Target, an RNA pyrophosphohydrolase from Planctomycetaceae (possibly one domain of it): MQIRTKVIISLIHGGQVLLSEGFDPIRKFQFYIPVGGGVEFRERLQNAAARELFEELGLKDQTLEFLNFHESIFEFNGVPEHEIMYHYQCRISDSVKAALPAEGIESDGATFKITWFAGEELSSIRKGLVPPTIYDDLCQILLQDD

Starting design, a 77-residue minibinder: GLSDEEQERRVAADPRLRDLIARVRQATSEDEVRRLREELFQAVRDMGLSPAVRAKEERALDKIIRRVGAGAAILSQ

A model of the two together, with the target as the first chain:
Amino acid sequence: MQIRTKVIISLIHGGQVLLSEGFDPIRKFQFYIPVGGGVEFRERLQNAAARELFEELGLKDQTLEFLNFHESIFEFNGVPEHEIMYHYQCRISDSVKAALPAEGIESDGATFKITWFAGEELSSIRKGLVPPTIYDDLCQILLQDD
Amino acid sequence: GLSDEEQERRVAADPRLRDLIARVRQATSEDEVRRLREELFQAVRDMGLSPAVRAKEERALDKIIRRVGAGAAILSQ
Repeated sequence: MQIRTKVIISLIHGGQVLLSEGFDPIRKFQFYIPVGGGVEFRERLQNAAARELFEELGLKDQTLEFLNFHESIFEFNGVPEHEIMYHYQCRISDSVKAALPAEGIESDGATFKITWFAGEELSSIRKGLVPPTIYDDLCQILLQDD
Repeated sequence: GLSDEEQERRVAADPRLRDLIARVRQATSEDEVRRLREELFQAVRDMGLSPAVRAKEERALDKIIRRVGAGAAILSQ
């Protein structure tokens, strides 16, 4: 058993965050997770985040800012899981947002839903956030008013 | 042999992998996901991929499988 290192990236535009949506058919509820994935052996975290943005959304050459890390400890498939997730934000321009695909793309050609959420919507999706502790990060980004 | 790009195209088009992935997405128990996961990873091993392509494809499969069980991470917090 091993501790997995992952990156998750919250794209930010116009006071909104992009999250992937899914449905857990085993536990029967909606979930929301920033795009991202596992860090490879000998891969720097920032390079993993850039790679995931390209693989899932086709984005290149974006500036990434580290926000926080989160631990996720659970059991899946009868196996204890331990993940450390490094959360980055990525503020994108109008032109980059306009070029985003309508959905994220997986390796088999299947798509996954991506949705923009405003700060006032965060409380309504809080129970489905993966990991749940990113709620504080997102509030700080989207609800921090001047 | 085949370039990494050609190998990736063959994986994406493989009917066995496509069928198994579809069945994972419709699975309603962790026992079912566990059995399908074993079949998926064995199918990838059977394709004779380069180490780099194999590692990439295994990460992609793990991500798909993990989305099916995302609630386990939430409910354990």

The site mixes aromatic and charged surfaces. Binder helix 4 runs past the target's F31, F74 and F76 and makes salt bridges with target residues including R4, E52, E56 and E83. Helix 3 meets the target's R27, F76 and N77, helix 2 reaches its D108, and the binder's tail lies by its F29. All structures and binding outcomes here are computed predictions, with no experiments behind them.

## Design 1: G69I

Binder G69, in helix 4, only grazes the target's D24, R27 and F76. With isoleucine there, the design comes out ahead in the prediction and becomes the running best. I69 rests against target F74 and F76. It probably fills space beside these rings that glycine left empty, and replacing glycine may also steady the helix.

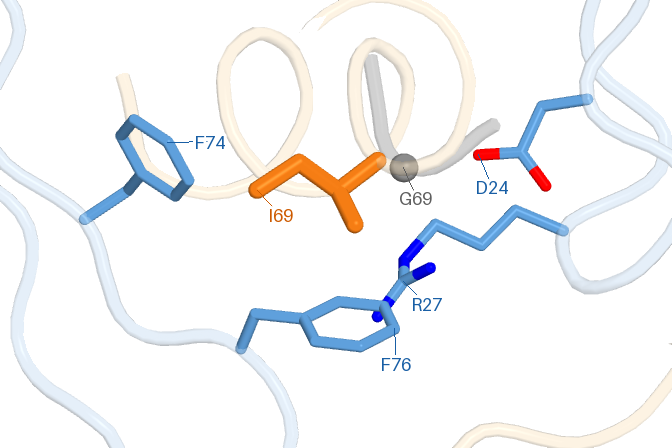
G69I near target D24, R27, F74 and F76, with the old side chain gray, the new one orange and target residues blue. The close-ups each come from a single predicted structure, whose polar contacts are dashed; some don't hold up in repeat predictions, and the text doesn't count them.

## Design 2: E30D

Binder E30, in helix 3, touches target I26, F76 and N77, forms a salt bridge with R27 and hydrogen-bonds to the N77 backbone. The aspartate version is more likely to bind, by the model, and is carried forward. D30 keeps the salt bridge and the F76 and N77 contacts but loses I26 and the hydrogen bond, so the contacts do not explain the gain.

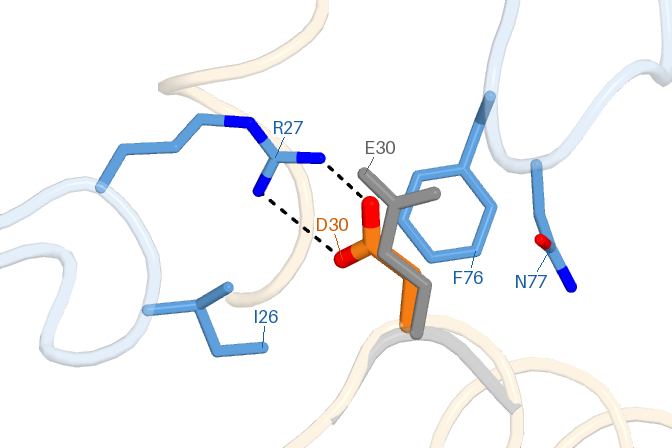
E30D with target I26, R27, F76 and N77.

## Design 3: D31K

In helix 3, binder D31 hydrogen-bonds to target N77. The charge reversal is predicted to be tolerated, with no real change, and the running best stands. K31 hardly reaches N77, while binder R34 picks up a hydrogen bond to that residue's backbone, which may compensate.

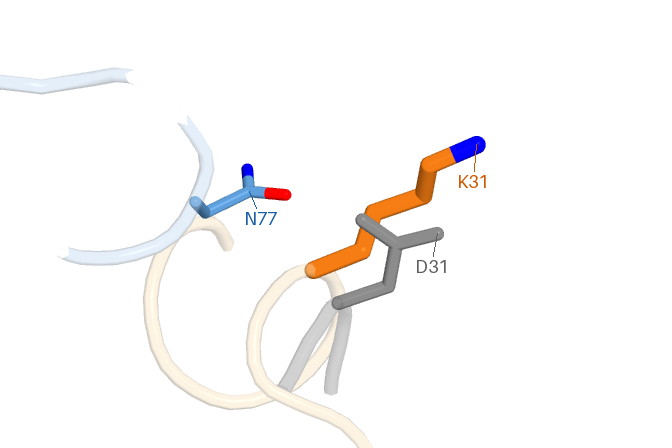
D31K beside target N77.

## Design 4: I74A

Binder I74, just past helix 4, lies against target F29, G128 and V130. Trimming it to alanine is predicted to be advantageous, making this the new running best. A74 retains only F29, but binder A60 gains a backbone hydrogen bond to target S107 and binder R66 a salt bridge with target E81. A smaller side chain may let the helix settle differently.

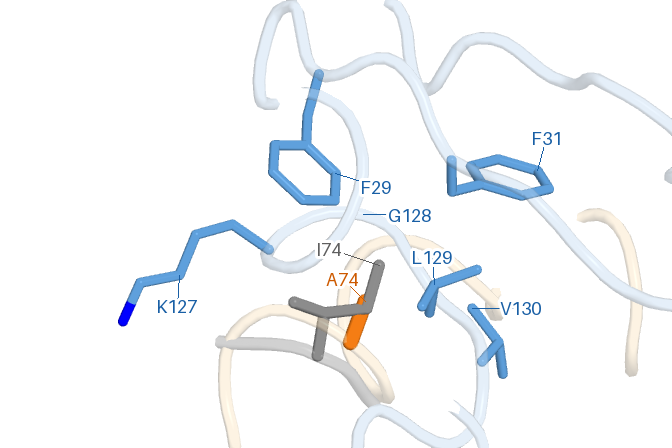
I74A with target F29, F31 and K127 through V130.

## Design 5: A70Y

Binder A70, in helix 4, sits against target F31. Tyrosine comes out behind in the prediction and is dropped. Y70 contacts target F31, I33, E83, M85 and V130 and hydrogen-bonds to K6 and E83. That looks attractive, but binder A72 loses target F76 and binder R34 loses target N77, so accommodating the ring may disturb the fit elsewhere.

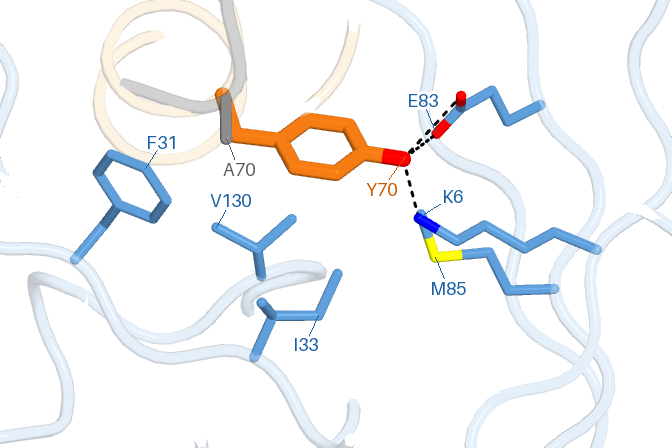
A70Y among target K6, F31, I33, E83, M85 and V130.

## Design 6: D62P

Binder D62 forms a salt bridge from helix 4 to target R4. With proline, the design is far less likely to bind, by the model, and is set aside. P62 makes only glancing contact with R4. Proline has neither a charge nor a backbone NH, so it probably distorts the helix as well as removing the ion pair.

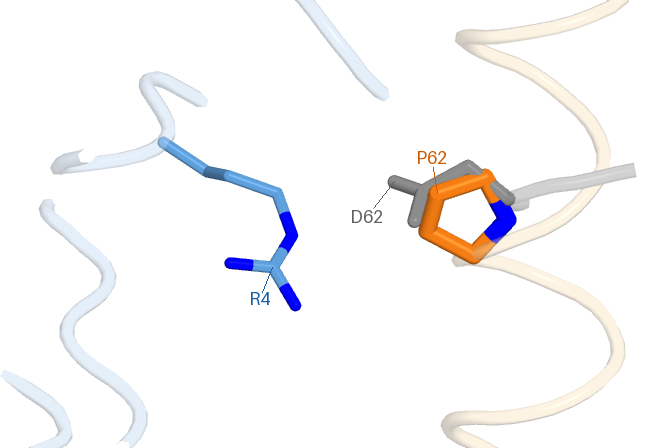
D62P next to target R4.

## Design 7: R59Q

Binder R59, also in helix 4, lies against target E40 and forms a salt bridge with it. Glutamine comes out level in the prediction, leaving the running best unchanged. Q59 still touches E40 and hydrogen-bonds to the backbone of target G38 and V39. Neutral polar contacts seem an adequate trade for the charge.

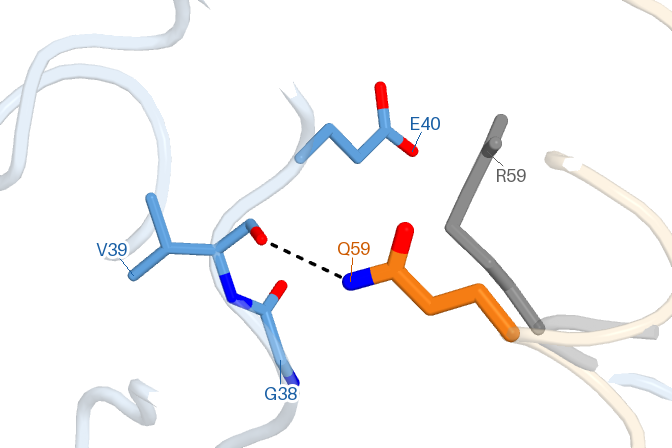
R59Q with target G38, V39 and E40.

## Design 8: D31E

In the current running best, binder D31 only brushes target N77. Lengthening it to glutamate makes no appreciable predicted difference and is not kept. E31 is just as peripheral. Since lysine is also tolerated, this position probably contributes little.

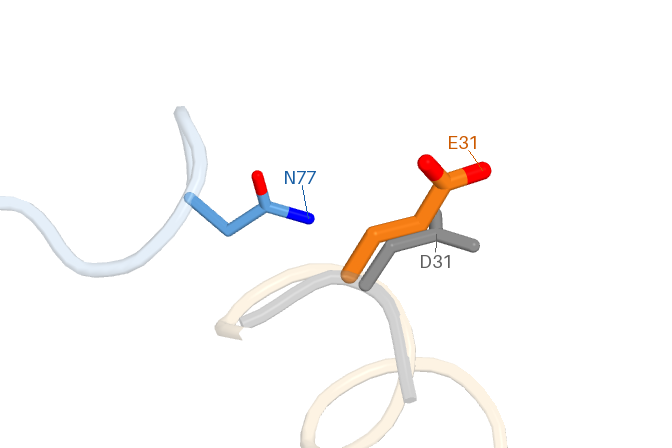
D31E beside target N77.

## Design 9: R67M

From helix 4, binder R67 hydrogen-bonds to target S20 and leans on F112. Methionine is predicted to be very damaging and is discarded. M67 contacts target F31 and I33 instead, and binder A60 loses its hydrogen bond to target S107. The spot appears to need arginine's reach and polar tip, which hydrophobic contact does not replace.

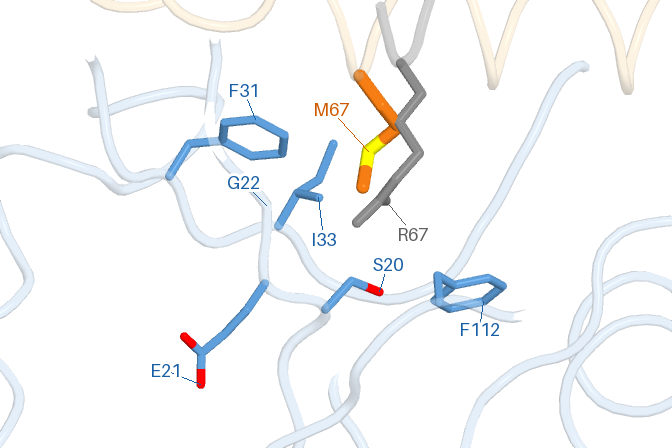
R67M with target S20, E21, G22, F31, I33 and F112.

## Design 10: G71I

Binder G71, in helix 4, skims target D24, R27, F29 and F31. This design comes out far behind in the prediction, so glycine stays. I71 presses against target D24 and F31, while binder R67 loses target F112. The helix probably passes too close for a bulky side chain, and a hydrocarbon is a poor neighbor for aspartate.

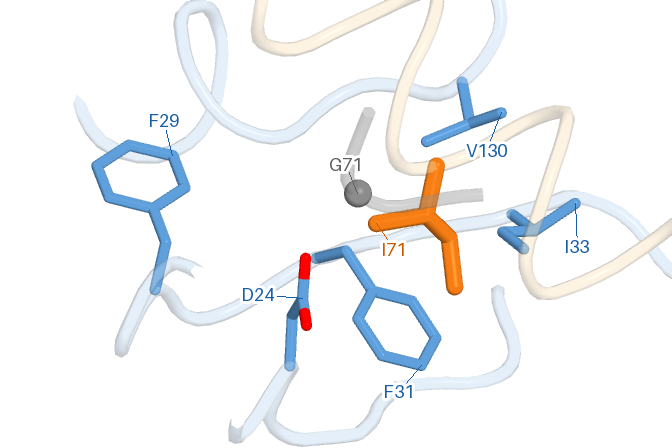
G71I with target D24, F29, F31, I33 and V130.

## Design 11: A70F

Binder A70, whose methyl group meets target F31, now becomes phenylalanine. The result is less likely to bind, by the model, and is not adopted. F70 reaches target F31, I33 and V130, but the A60 hydrogen bond to target S107 disappears. As both aromatics lose ground, the ring itself is a likelier problem than tyrosine's hydroxyl.

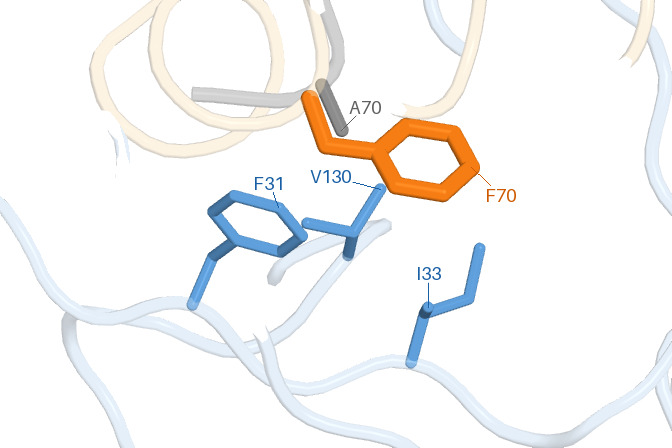
A70F against target F31, I33 and V130.

## Design 12: R34K

Binder R34, in helix 3, touches target N77. Lysine is predicted to be tolerated without offering a gain, so the running best holds. K34 contacts target V79 instead, and binder D31 regains its hydrogen bond to N77. This edge of the interface seems able to swap contacts at little cost.

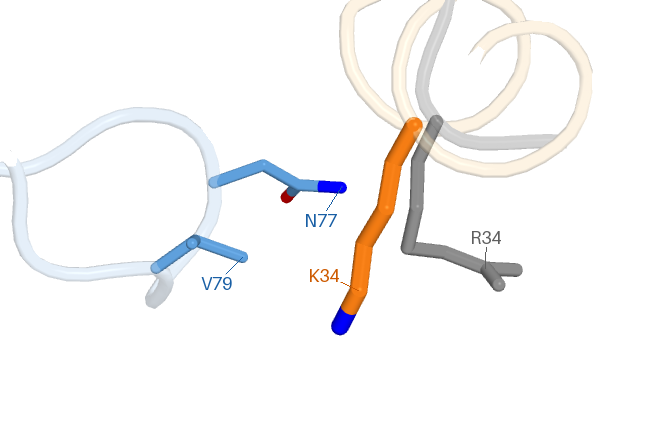
R34K near target N77 and V79.

## Design 13: V33A

Binder V33 rests on target F76 from helix 3. Alanine falls far behind in the prediction and is rejected. A33 still touches F76, though binder D30 no longer does. The loss is larger than those contacts suggest. Valine's bulk may be needed to cover the ring or to support the binder's own helical packing.

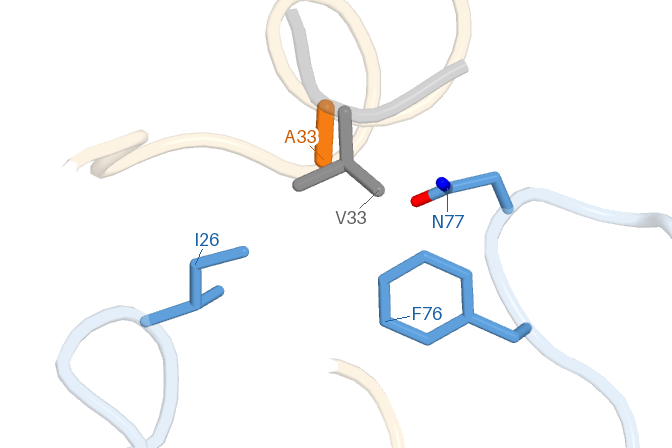
V33A with target I26, F76 and N77.

## Design 14: A70V

Here binder A70, the neighbor of target F31, becomes valine. The substitution is predicted to be severely damaging, and alanine remains. V70 touches target F31 and V130, while the hydrogen bonds from binder A60 to target S107 and from binder R67 to target S20 vanish. Size alone cannot explain why valine fares worse than the aromatics. Branching next to the backbone may be especially awkward in a closely seated helix.

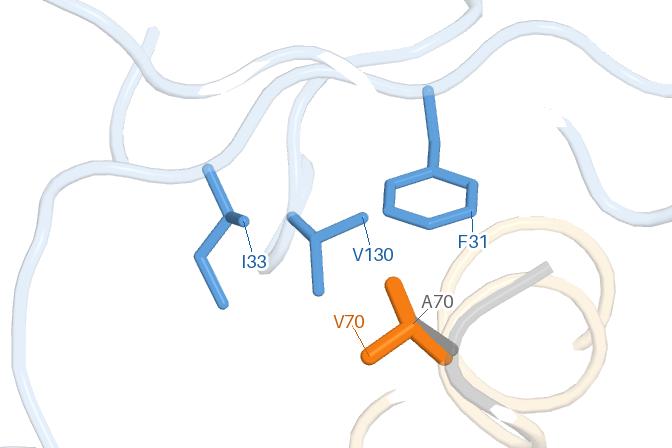
A70V against target F31, I33 and V130.

## Design 15: R25T

Binder R25 reaches from helix 2 to form a salt bridge with target D108. Threonine makes the design less likely to bind, by the model, and is not retained. T25 has no persistent contact with the target. It is short and uncharged, so the lost ion pair is the likely cause.

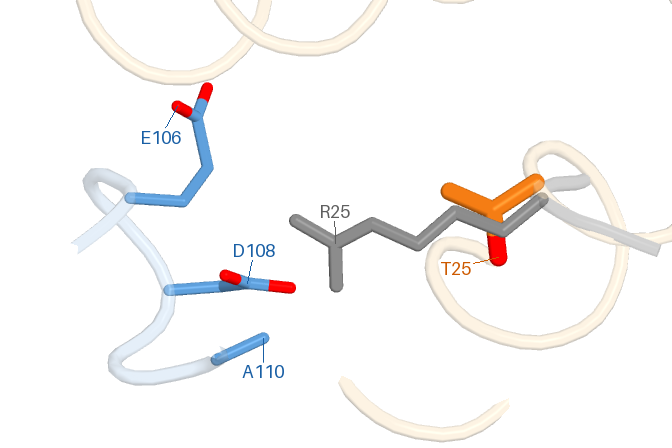
R25T near target E106, D108 and A110.

## Design 16: D30E

Binder D30 pairs with target R27 and touches F76 and N77. Restoring the original glutamate comes out ahead in the prediction and gives a new running best. E30 keeps those interactions and recovers target I26 and the hydrogen bond to the N77 backbone. The opposite substitution also won in design 2, before I74A was present. The preferred length may depend on that background, or the comparison may reflect variability in the prediction.

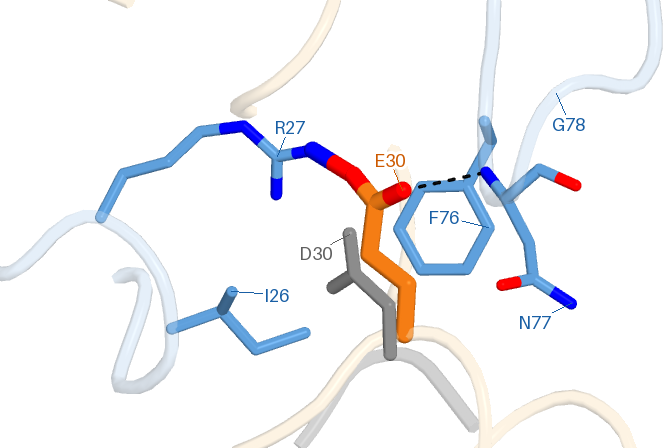
D30E with target I26, R27, F76, N77 and G78.

## Design 17: L75R

In the tail, binder L75 nestles against target K127 and P132 and shares a backbone-to-backbone hydrogen bond with K127. Arginine is predicted to be damaging, so leucine stays. R75 holds no lasting target contact. It gives up a nonpolar fit and brings positive charge near the target's R126 and K127, which plausibly releases this part of the tail.

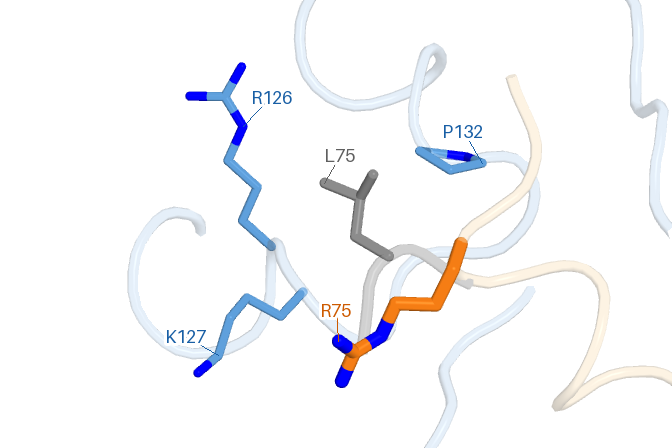
L75R near target R126, K127 and P132.

## Design 18: R66A

Binder R66, in helix 4, forms salt bridges with target E81 and E83 while lying against the like-charged target R4. The alanine design comes out behind in the prediction and is not kept. A66 merely grazes target K6, and binder D62 loses its salt bridge with R4. Pairing with the glutamates apparently outweighs any repulsion from R4.

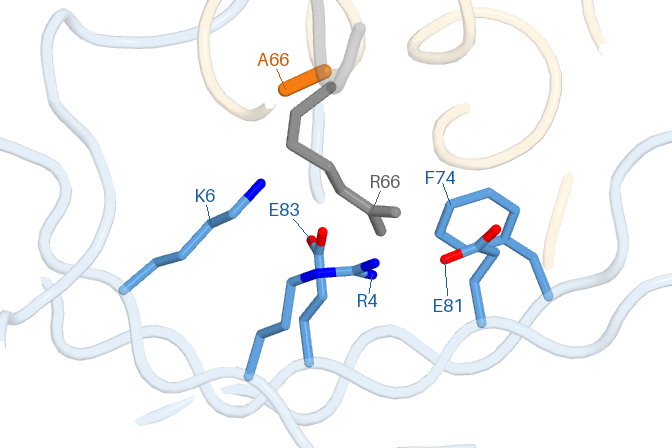
R66A with target R4, K6, F74, E81 and E83.

## The overall best

Design 16 is the best overall. With position 30 back at glutamate, it differs from the start only by G69I+I74A. It is far more likely to bind than the starting design, by the model, and its interface is predicted with confidence.

Final sequence: GLSDEEQERRVAADPRLRDLIARVRQATSEDEVRRLREELFQAVRDMGLSPAVRAKEERALDKIIRRVIAGAAALSQ

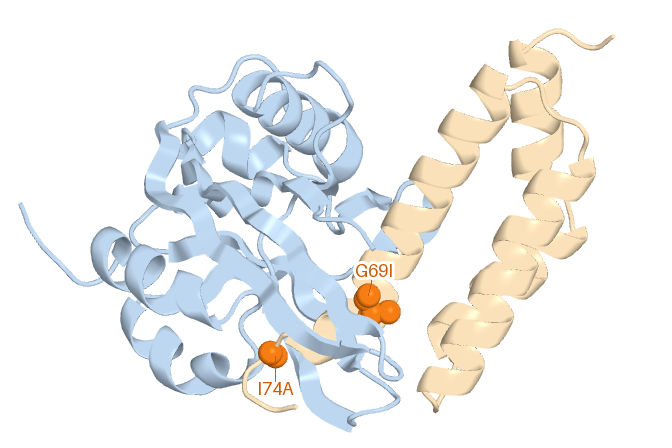
The final complex, with the target pale blue, the binder pale orange and side chains that differ from the start shown as orange spheres.

## What this target wants

The predictions favor hydrophobic cover for the target's F74 and F76, supplied by binder I69 and V33. Where helix 4 and the tail pass target F31 and F29, they favor small residues: binder A70, G71 and A74. Binder L75 provides a nonpolar contact with target K127 and P132.

Among the polar contacts, the model prefers arginine at binder 67 for target S20 and F112, at 66 for target E81 and E83, and at 25 for target D108. Both acids tried at binder 30 pair with target R27, with glutamate favored in the final background. Binder D62 pairs with target R4, although proline, its only tested replacement, cannot separate the role of charge from that of helix shape. Binder K63 meets target E52, E56 and E106 but is never varied. Binder positions 31, 34 and 59 accept the polar alternatives tried.

The predictions argue against added bulk at binder 70 or 71, proline at 62, shrinking V33, positive charge at 75 and removing the arginines at 25, 66 or 67. Extra contacts alone are a poor guide, since a larger side chain can touch more of this target and still come out behind.